# Side-chain edits in a minibinder against a phage SWIM-type domain

The target is a SWIM-type domain-containing protein from an uncultured Caudovirales phage.

Target sequence: MSTPMSEPITRRLIQVFLSQSQTPGPGIFEVCADYEDVERLDCTCPGFKSRKTCKHTSFVQARIDSNSGTYPLEISSRATPEDALKARESNEAFRDFVIRFGKIEVC

Starting binder sequence: MSAEEIRKSPQFERVMEKLEEASPGKAKEVKNIAKYFDEPEKIQEFLDKVDGMGPEEAKEFVENDLPSFFMS

Structure prediction before any mutation:
């Protein structure tokens, strides 16, 4: 198996943050991780766009280090095993699962 | 004082013991947060706040409020 050089790296959503401070827009920031290297993180916040690091990715990295290299998703008890199986079908299904059932971290 | 000096202090060690007793695994999480944030004043504020807590208050704080505290 090989990854074509021109193909974009697929990322998946692992944490949503809701900022309580004044920001342009709704204050919702998404941290995604690369499928092959969970330590390759990005964030939709303006700070990450300009500096390629931000408090959101720093916090997520700290949790990854604290969980032996994986991100510990906190999922609502409303999620069923069927929901989790569906989330494995595609990146879009996984994103929907995280949006519907993942804990939003208020910051 | 630098963040490194704070992380080696007796207060830091005492607070980490309190956190581990209150919520297993949280001392490790806070140590990693302190490593990545490298903000000595915020780290010291955290230590002072937790030092003043009882066990149940510390458990609730460290389980629910770390993102808001460190990113505020």
């Amino acid at each position: 198996m090989s990854t074509p050089m021109s193909e974009p790296i697929t990322r998946r959503l692992i944490q949503v943050f809701l900022s309580q401070s004044q920001t342009p827009g709704p204050g919702i920031f998404e941290v995604c991780a690369d499928y092959e290297d969970v330590e390759r993180l990005d964030c939709t916040c303006p700070g990450f766009k300009s500096r390629k690091t931000c408090k959101h990715t720093s916090f997520v990295q700290a949790r990854i280090d604290s969980n032996s290299g994986t991100y510990p998703l906190e999922i609502s008890s409303r999620a069923t095993p069927e929901d989790a199986l569906k989330a494995r079908e595609s990146n879009e299904a996984f994103r929907d699962f995280v949006i519907r059932f993942g804990k939003i971290e208020v910051c | 004082m630098s963040a490194e000096e704070i992380r080696k202090s007796p207060q830091f060690e005492r607070v980490m013991e309190k956190l581990e007793e209150a919520s297993p695994g949280k001392a490790k999480e806070v140590k990693n947060i302190a490593k990545y944030f490298d903000e000595p004043e915020k780290i010291q504020e955290f230590l002072d706040k937790v030092d003043g807590m009882g066990p149940e208050e510390a458990k609730e704080f460290v389980e629910n409020d770390l993102p808001s505290f460190f990113m505020s």

All structures and outcomes described here are computed predictions, and none has been measured.

## 1. F70L

Phe70, in the binder's fifth helix, only grazes target Lys55. The F70L change seems, in the model, to hurt binding badly. Leu70 makes no lasting target contact, and although binder Ile33 gains target Ala62, binder Phe37 and Leu66 both lose target Phe59. The ring may therefore support neighbouring side chains in the binding face.

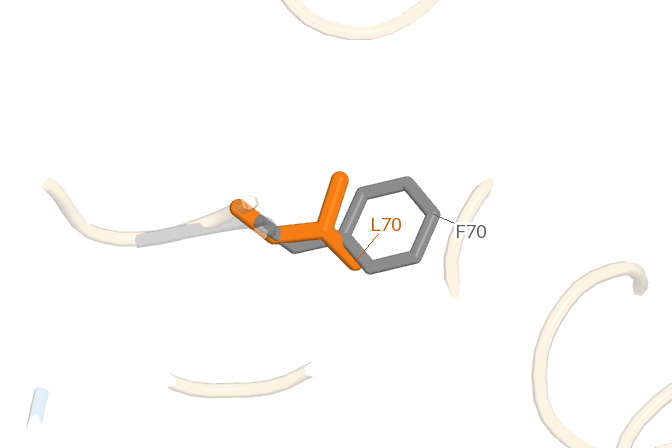
F70L, with no target residue near enough to draw; close-ups show the old side chain in gray, the new in orange and target residues in blue. In every panel, a dashed line is a polar contact in that particular model; the text follows the consensus of the predictions, so the two can differ.

## 2. F37Y

The binder's loop residue Phe37 rests against target Lys55, Ser58 and Phe59. Judged against the current lead, the F37Y variant's predicted hold is far looser. Tyr37 keeps Lys55 and Ser58 but leaves Phe59, while the third helix picks up contacts with target Ala62, Asp65 and Ser66. The added hydroxyl may be too bulky or polar for this site.

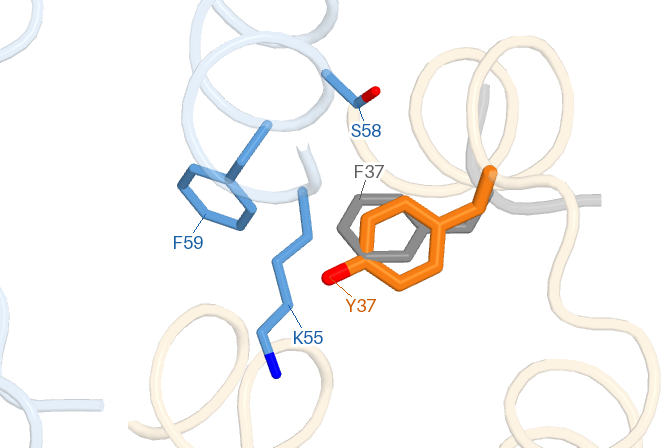
F37Y beside target Lys55, Ser58 and Phe59.

## 3. F70Q

Glutamine replaces binder Phe70, which brushes target Lys55. The prediction is a much worse binder, with no reliable placement on the target. A flexible, polar amide probably cannot supply the ring's nonpolar support.

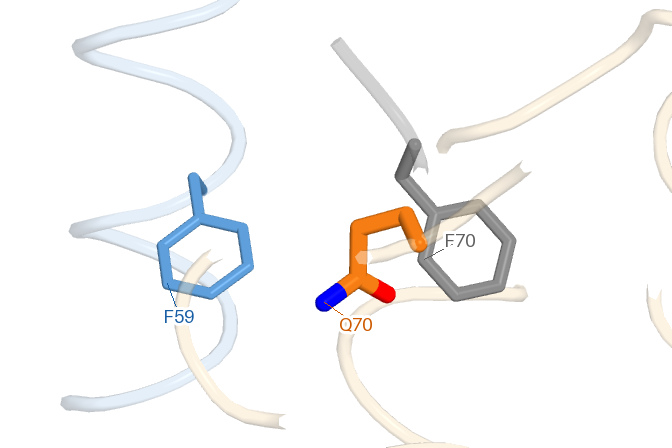
F70Q near target Phe59, overlaid on the earlier design's pose.

## 4. M71A

Met71, in the binder's fifth helix, nestles among target Phe17, Lys55, His56, Phe59 and Cys107. After M71A, the binder is expected to show a large loss in affinity, and its position becomes uncertain. Alanine is presumably too short to fill this largely nonpolar pocket.

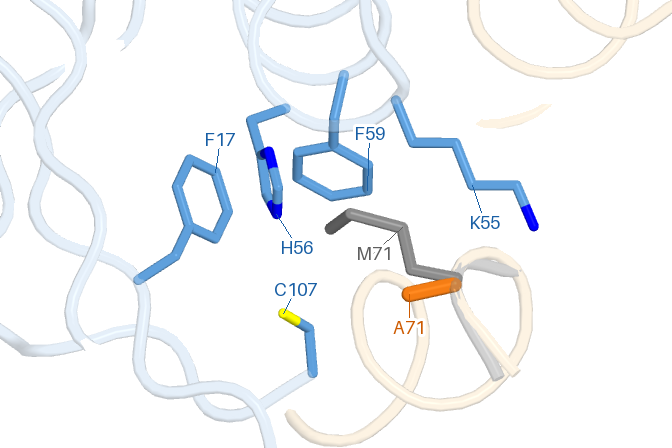
M71A among target Phe17, Lys55, His56, Phe59 and Cys107, overlaid on the earlier pose.

## 5. E29D

Glu29, in the binder's third helix, lies against target Arg63 and forms a salt bridge with it. E29D greatly weakens predicted binding, leaving no dependable docking arrangement. Aspartate retains the charge but is one methylene shorter, which suggests that reach matters. It is also a poorer helix former.

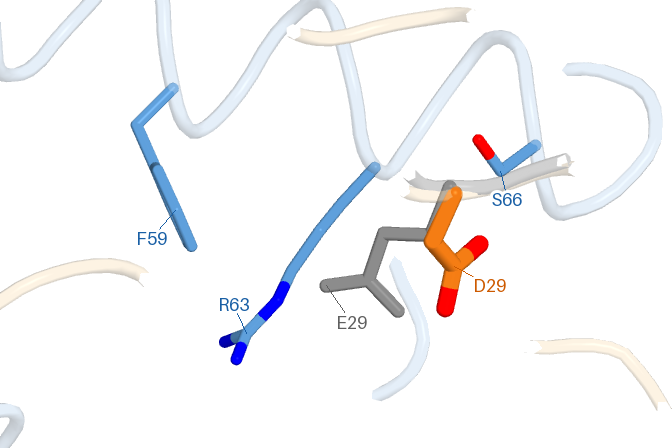
E29D with target Phe59, Arg63 and Ser66, overlaid on the earlier pose.

## 6. Y36L

Binder Tyr36, in the third helix, covers target Gln61, Ala62 and Asp65 and hydrogen-bonds to Asp65. Following Y36L, the binder is predicted to bind more weakly. Leu36 keeps Gln61 and Ala62, and binder Ile33 gains Ala62, but the link to Asp65 disappears. Losing that polar interaction is a plausible cause.

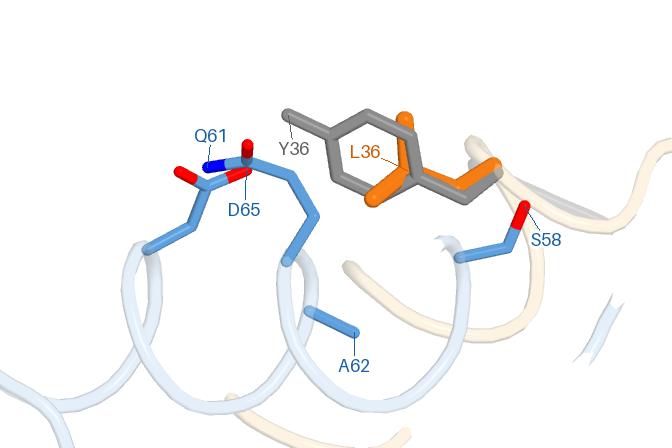
Y36L beside target Ser58, Gln61, Ala62 and Asp65.

## 7. F70Y

This step adds a hydroxyl to binder Phe70, at the fringe of target Lys55. The change appears to hurt predicted binding, though less than leucine or glutamine does. Tyr70 still skims Lys55, and binder Ile33 gains target Ala62. The contacts do not explain the loss, but keeping the ring's shape may limit it.

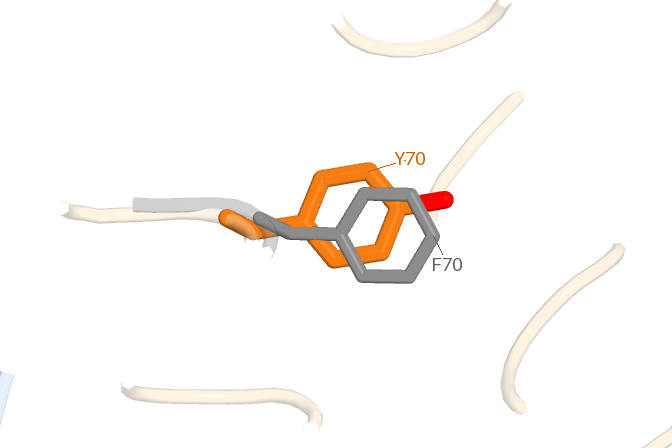
F70Y, with no target residue near enough to draw.

## 8. Y36F

Y36F removes the hydroxyl from binder Tyr36, the hydrogen-bond partner of target Asp65. Relative to the current lead, the modelled hold is looser. Phe36 still meets target Gln61 and Ala62 but loses Asp65. Because the ring remains, this step points more directly than Y36L to the hydroxyl's value.

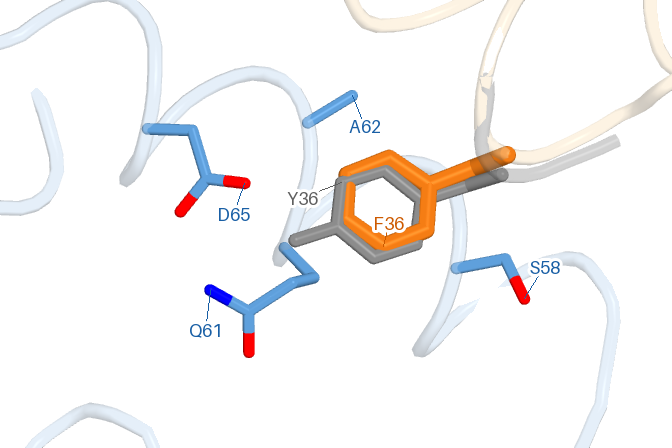
Y36F beside target Ser58, Gln61, Ala62 and Asp65.

## 9. E29R

E29R reverses the charge of binder Glu29, which pairs with target Arg63. The variant is predicted to be a far worse binder and cannot be placed with confidence. Arginine cannot form that salt bridge, and the facing positive charges probably repel.

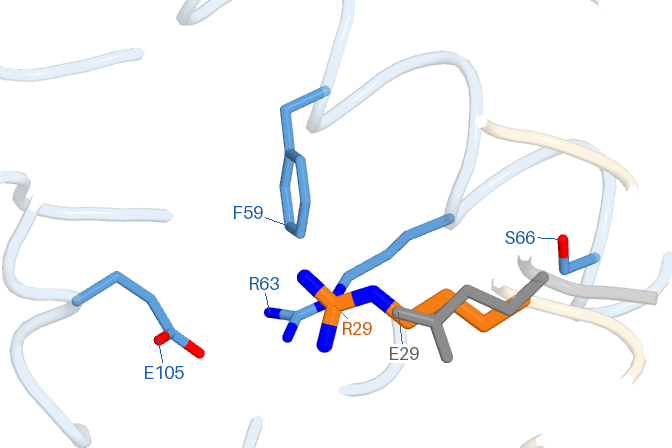
E29R with target Phe59, Arg63, Ser66 and Glu105, overlaid on the earlier pose.

## 10. S68I

Ser68, in the binder's fifth helix, lightly touches the target's strand residues Val106 and Cys107. After S68I, the binder is expected to gain affinity over the current lead. Ile68 sits snugly against both residues, probably burying nonpolar surface that the small, polar serine leaves open. The variant becomes the current lead, and S68I is carried forward.

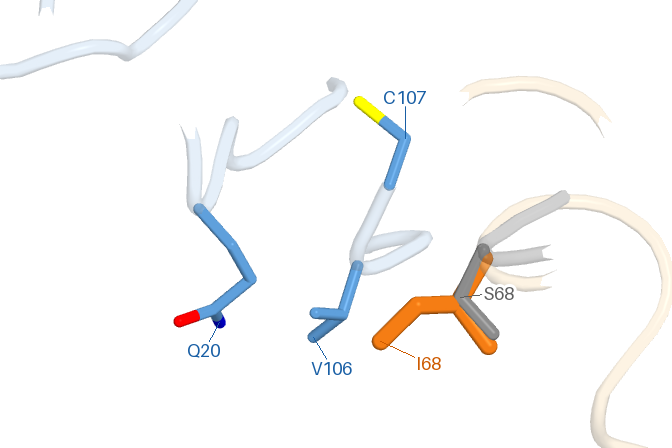
S68I beside target Gln20, Val106 and Cys107.

## 11. A27F

Ala27, in the binder's third helix, has no persistent contact with the target. A27F sharply weakens computed binding, and no trustworthy complex emerges. Target contacts offer no explanation, although a large ring might crowd the binder's own fold and displace this helix.

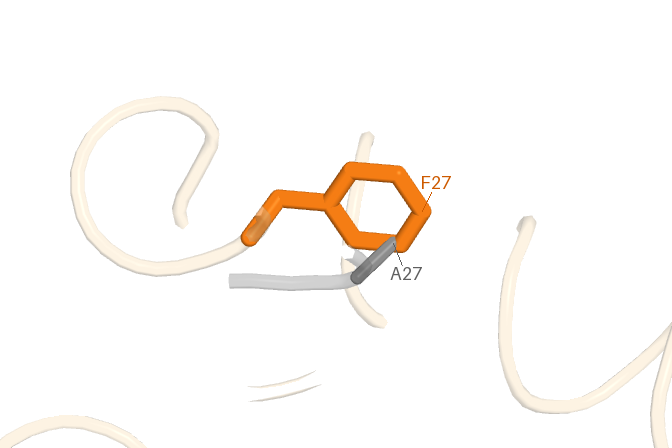
A27F overlaid on the earlier pose, with no target residue near enough to draw.

## 12. L66N

Leu66, in the binder's fifth helix, leans on target Phe59. Following L66N, the binder is predicted to bind much more weakly, and its orientation is unresolved. Asparagine is similar in size but polar and less suited to helices, so it likely disrupts the hydrophobic cluster around Phe59.

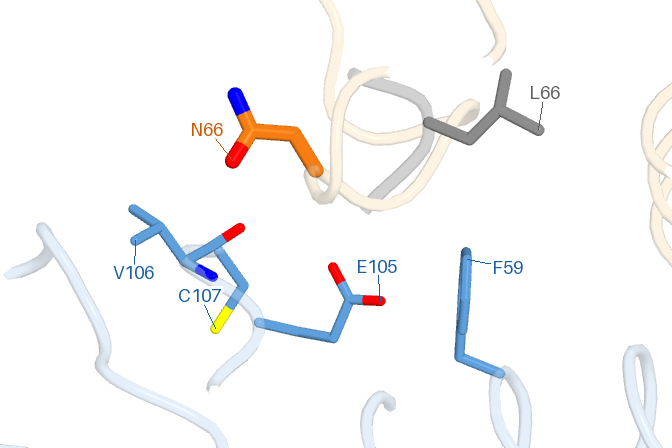
L66N with target Phe59, Glu105, Val106 and Cys107, overlaid on the earlier pose.

## 13. F37I

Isoleucine replaces binder Phe37, the loop residue lying against target Lys55, Ser58 and Phe59. The F37I change seems to help predicted binding. Ile37 only brushes Lys55 and Ser58 and leaves Phe59, while binder Tyr36 gains Ser58.

Tyr37 also leaves Phe59, with the opposite outcome, so that contact alone cannot explain either result. A compact nonpolar side chain may simply let the neighbouring helix settle better. This variant, carrying S68I and F37I, becomes the current lead.

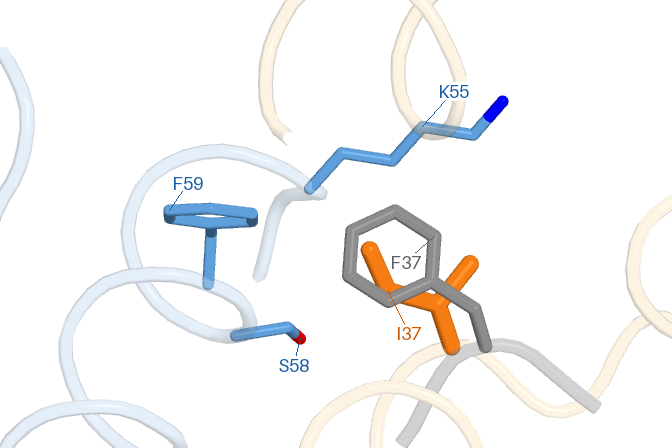
F37I beside target Lys55, Ser58 and Phe59.

## 14. Y36K

Binder Tyr36 now spans target Ser58, Gln61, Ala62 and Asp65, still hydrogen-bonding to Asp65. Against the current lead, the Y36K variant's predicted grip is far looser, with no well-defined binding mode. Lysine could in principle pair with Asp65, but it lacks the broad nonpolar surface that phenylalanine and leucine partly preserve, which may explain its larger loss.

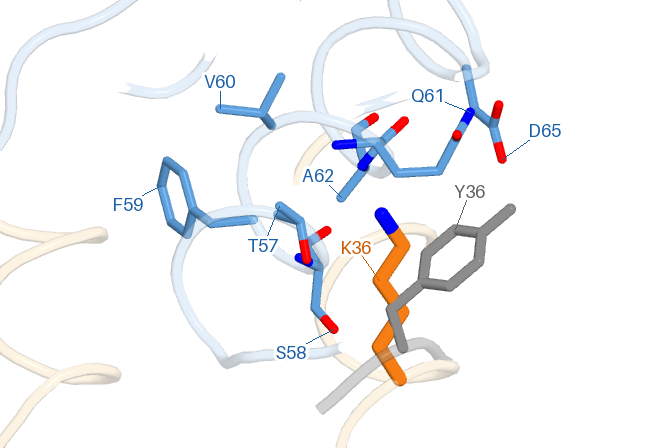
Y36K along target residues Thr57 to Ala62 and Asp65, overlaid on the earlier pose.

## 15. E29A

E29A removes the carboxylate through which binder Glu29 bridges to target Arg63. The expected result is a much poorer binder, and its placement is again doubtful. Alanine favors helices and introduces no repulsion, so the missing salt bridge is the likeliest cause, consistent with E29D and E29R.

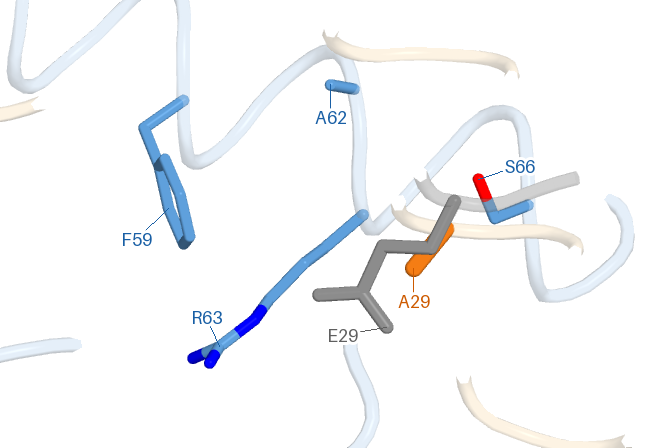
E29A with target Phe59, Ala62, Arg63 and Ser66, overlaid on the earlier pose.

## 16. I33V

Ile33, in the binder's third helix, fits against target Phe59 and Ala62. After I33V, the model indicates a large loss in affinity. Val33 touches the same residues, so the contacts do not account for the drop. Removing one carbon may loosen a closely fitted site.

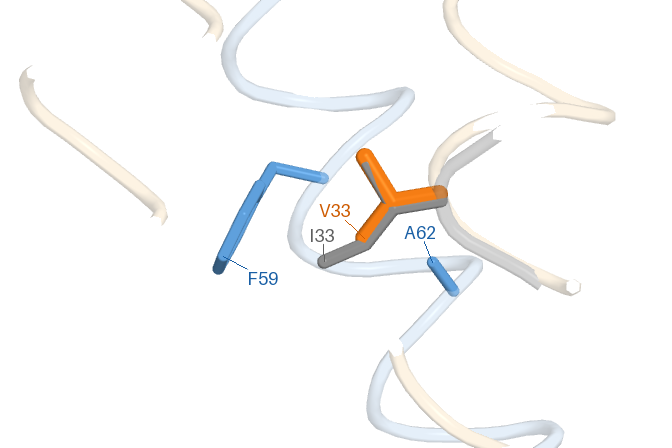
I33V beside target Phe59 and Ala62.

## 17. F70W

Tryptophan replaces binder Phe70, which makes only glancing contact with target Lys55. F70W severely weakens predicted binding and leaves the binder's location unsettled. Since smaller, larger and more polar replacements all fare worse, phenylalanine probably fills a closely shaped space that supports the binding face.

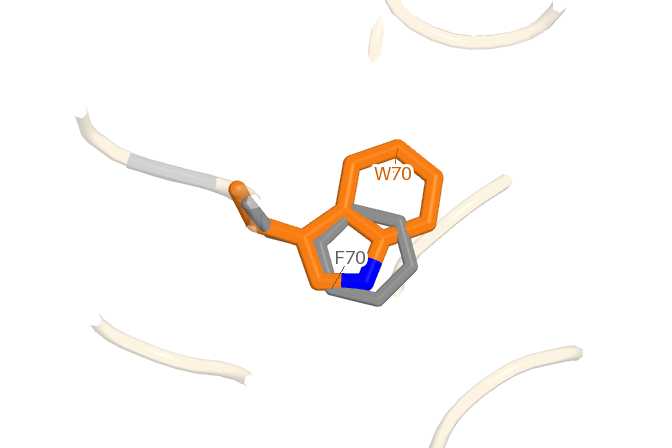
F70W, with no target residue near enough to draw.

## What the target wants from a binder

The best design overall carries S68I and F37I. Its predicted binding is far better than that of the starting design, and its interface is modelled with confidence.

Final binder sequence: MSAEEIRKSPQFERVMEKLEEASPGKAKEVKNIAKYIDEPEKIQEFLDKVDGMGPEEAKEFVENDLPIFFMS

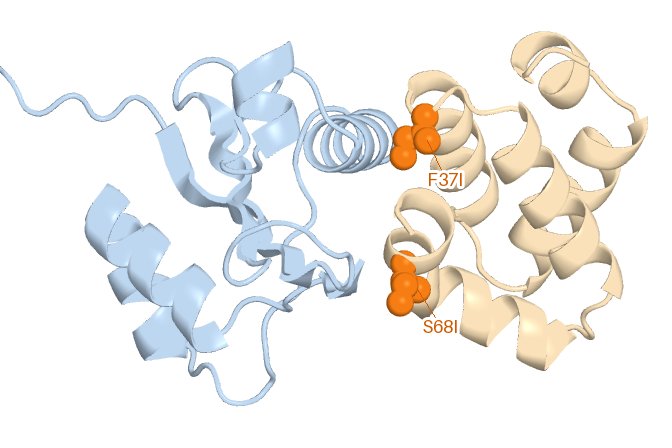
The final complex, with the target in pale blue, the binder in pale orange and side chains that differ from the start as orange spheres.

The predictions favor close nonpolar packing around target Phe59, supplied by binder Ile33, Leu66, Pro67 and Met71, with methionine reaching into the pocket beside target Phe17 and Cys107. Isoleucine at binder position 68 extends this surface to target Val106 and Cys107. At position 37, compact isoleucine is preferred to either aromatic residue tried.

Along the target's helix, the predictions favor a full-length glutamate at binder position 29 for Arg63, and tyrosine at position 36, whose ring covers Gln61 and Ala62 while its hydroxyl reaches Asp65. The final model also has binder Lys28 and Asn32 meeting target Ser66, and binder Glu39 bridging to target Lys55, though no step tests these positions or Pro67.

The changes to avoid, on these predictions, are shortening binder Ile33 or Met71, making Leu66 polar, and replacing Glu29 or Tyr36. Binder Ala27 is best kept small and Phe70 left unchanged, even though they make little or no contact with the target.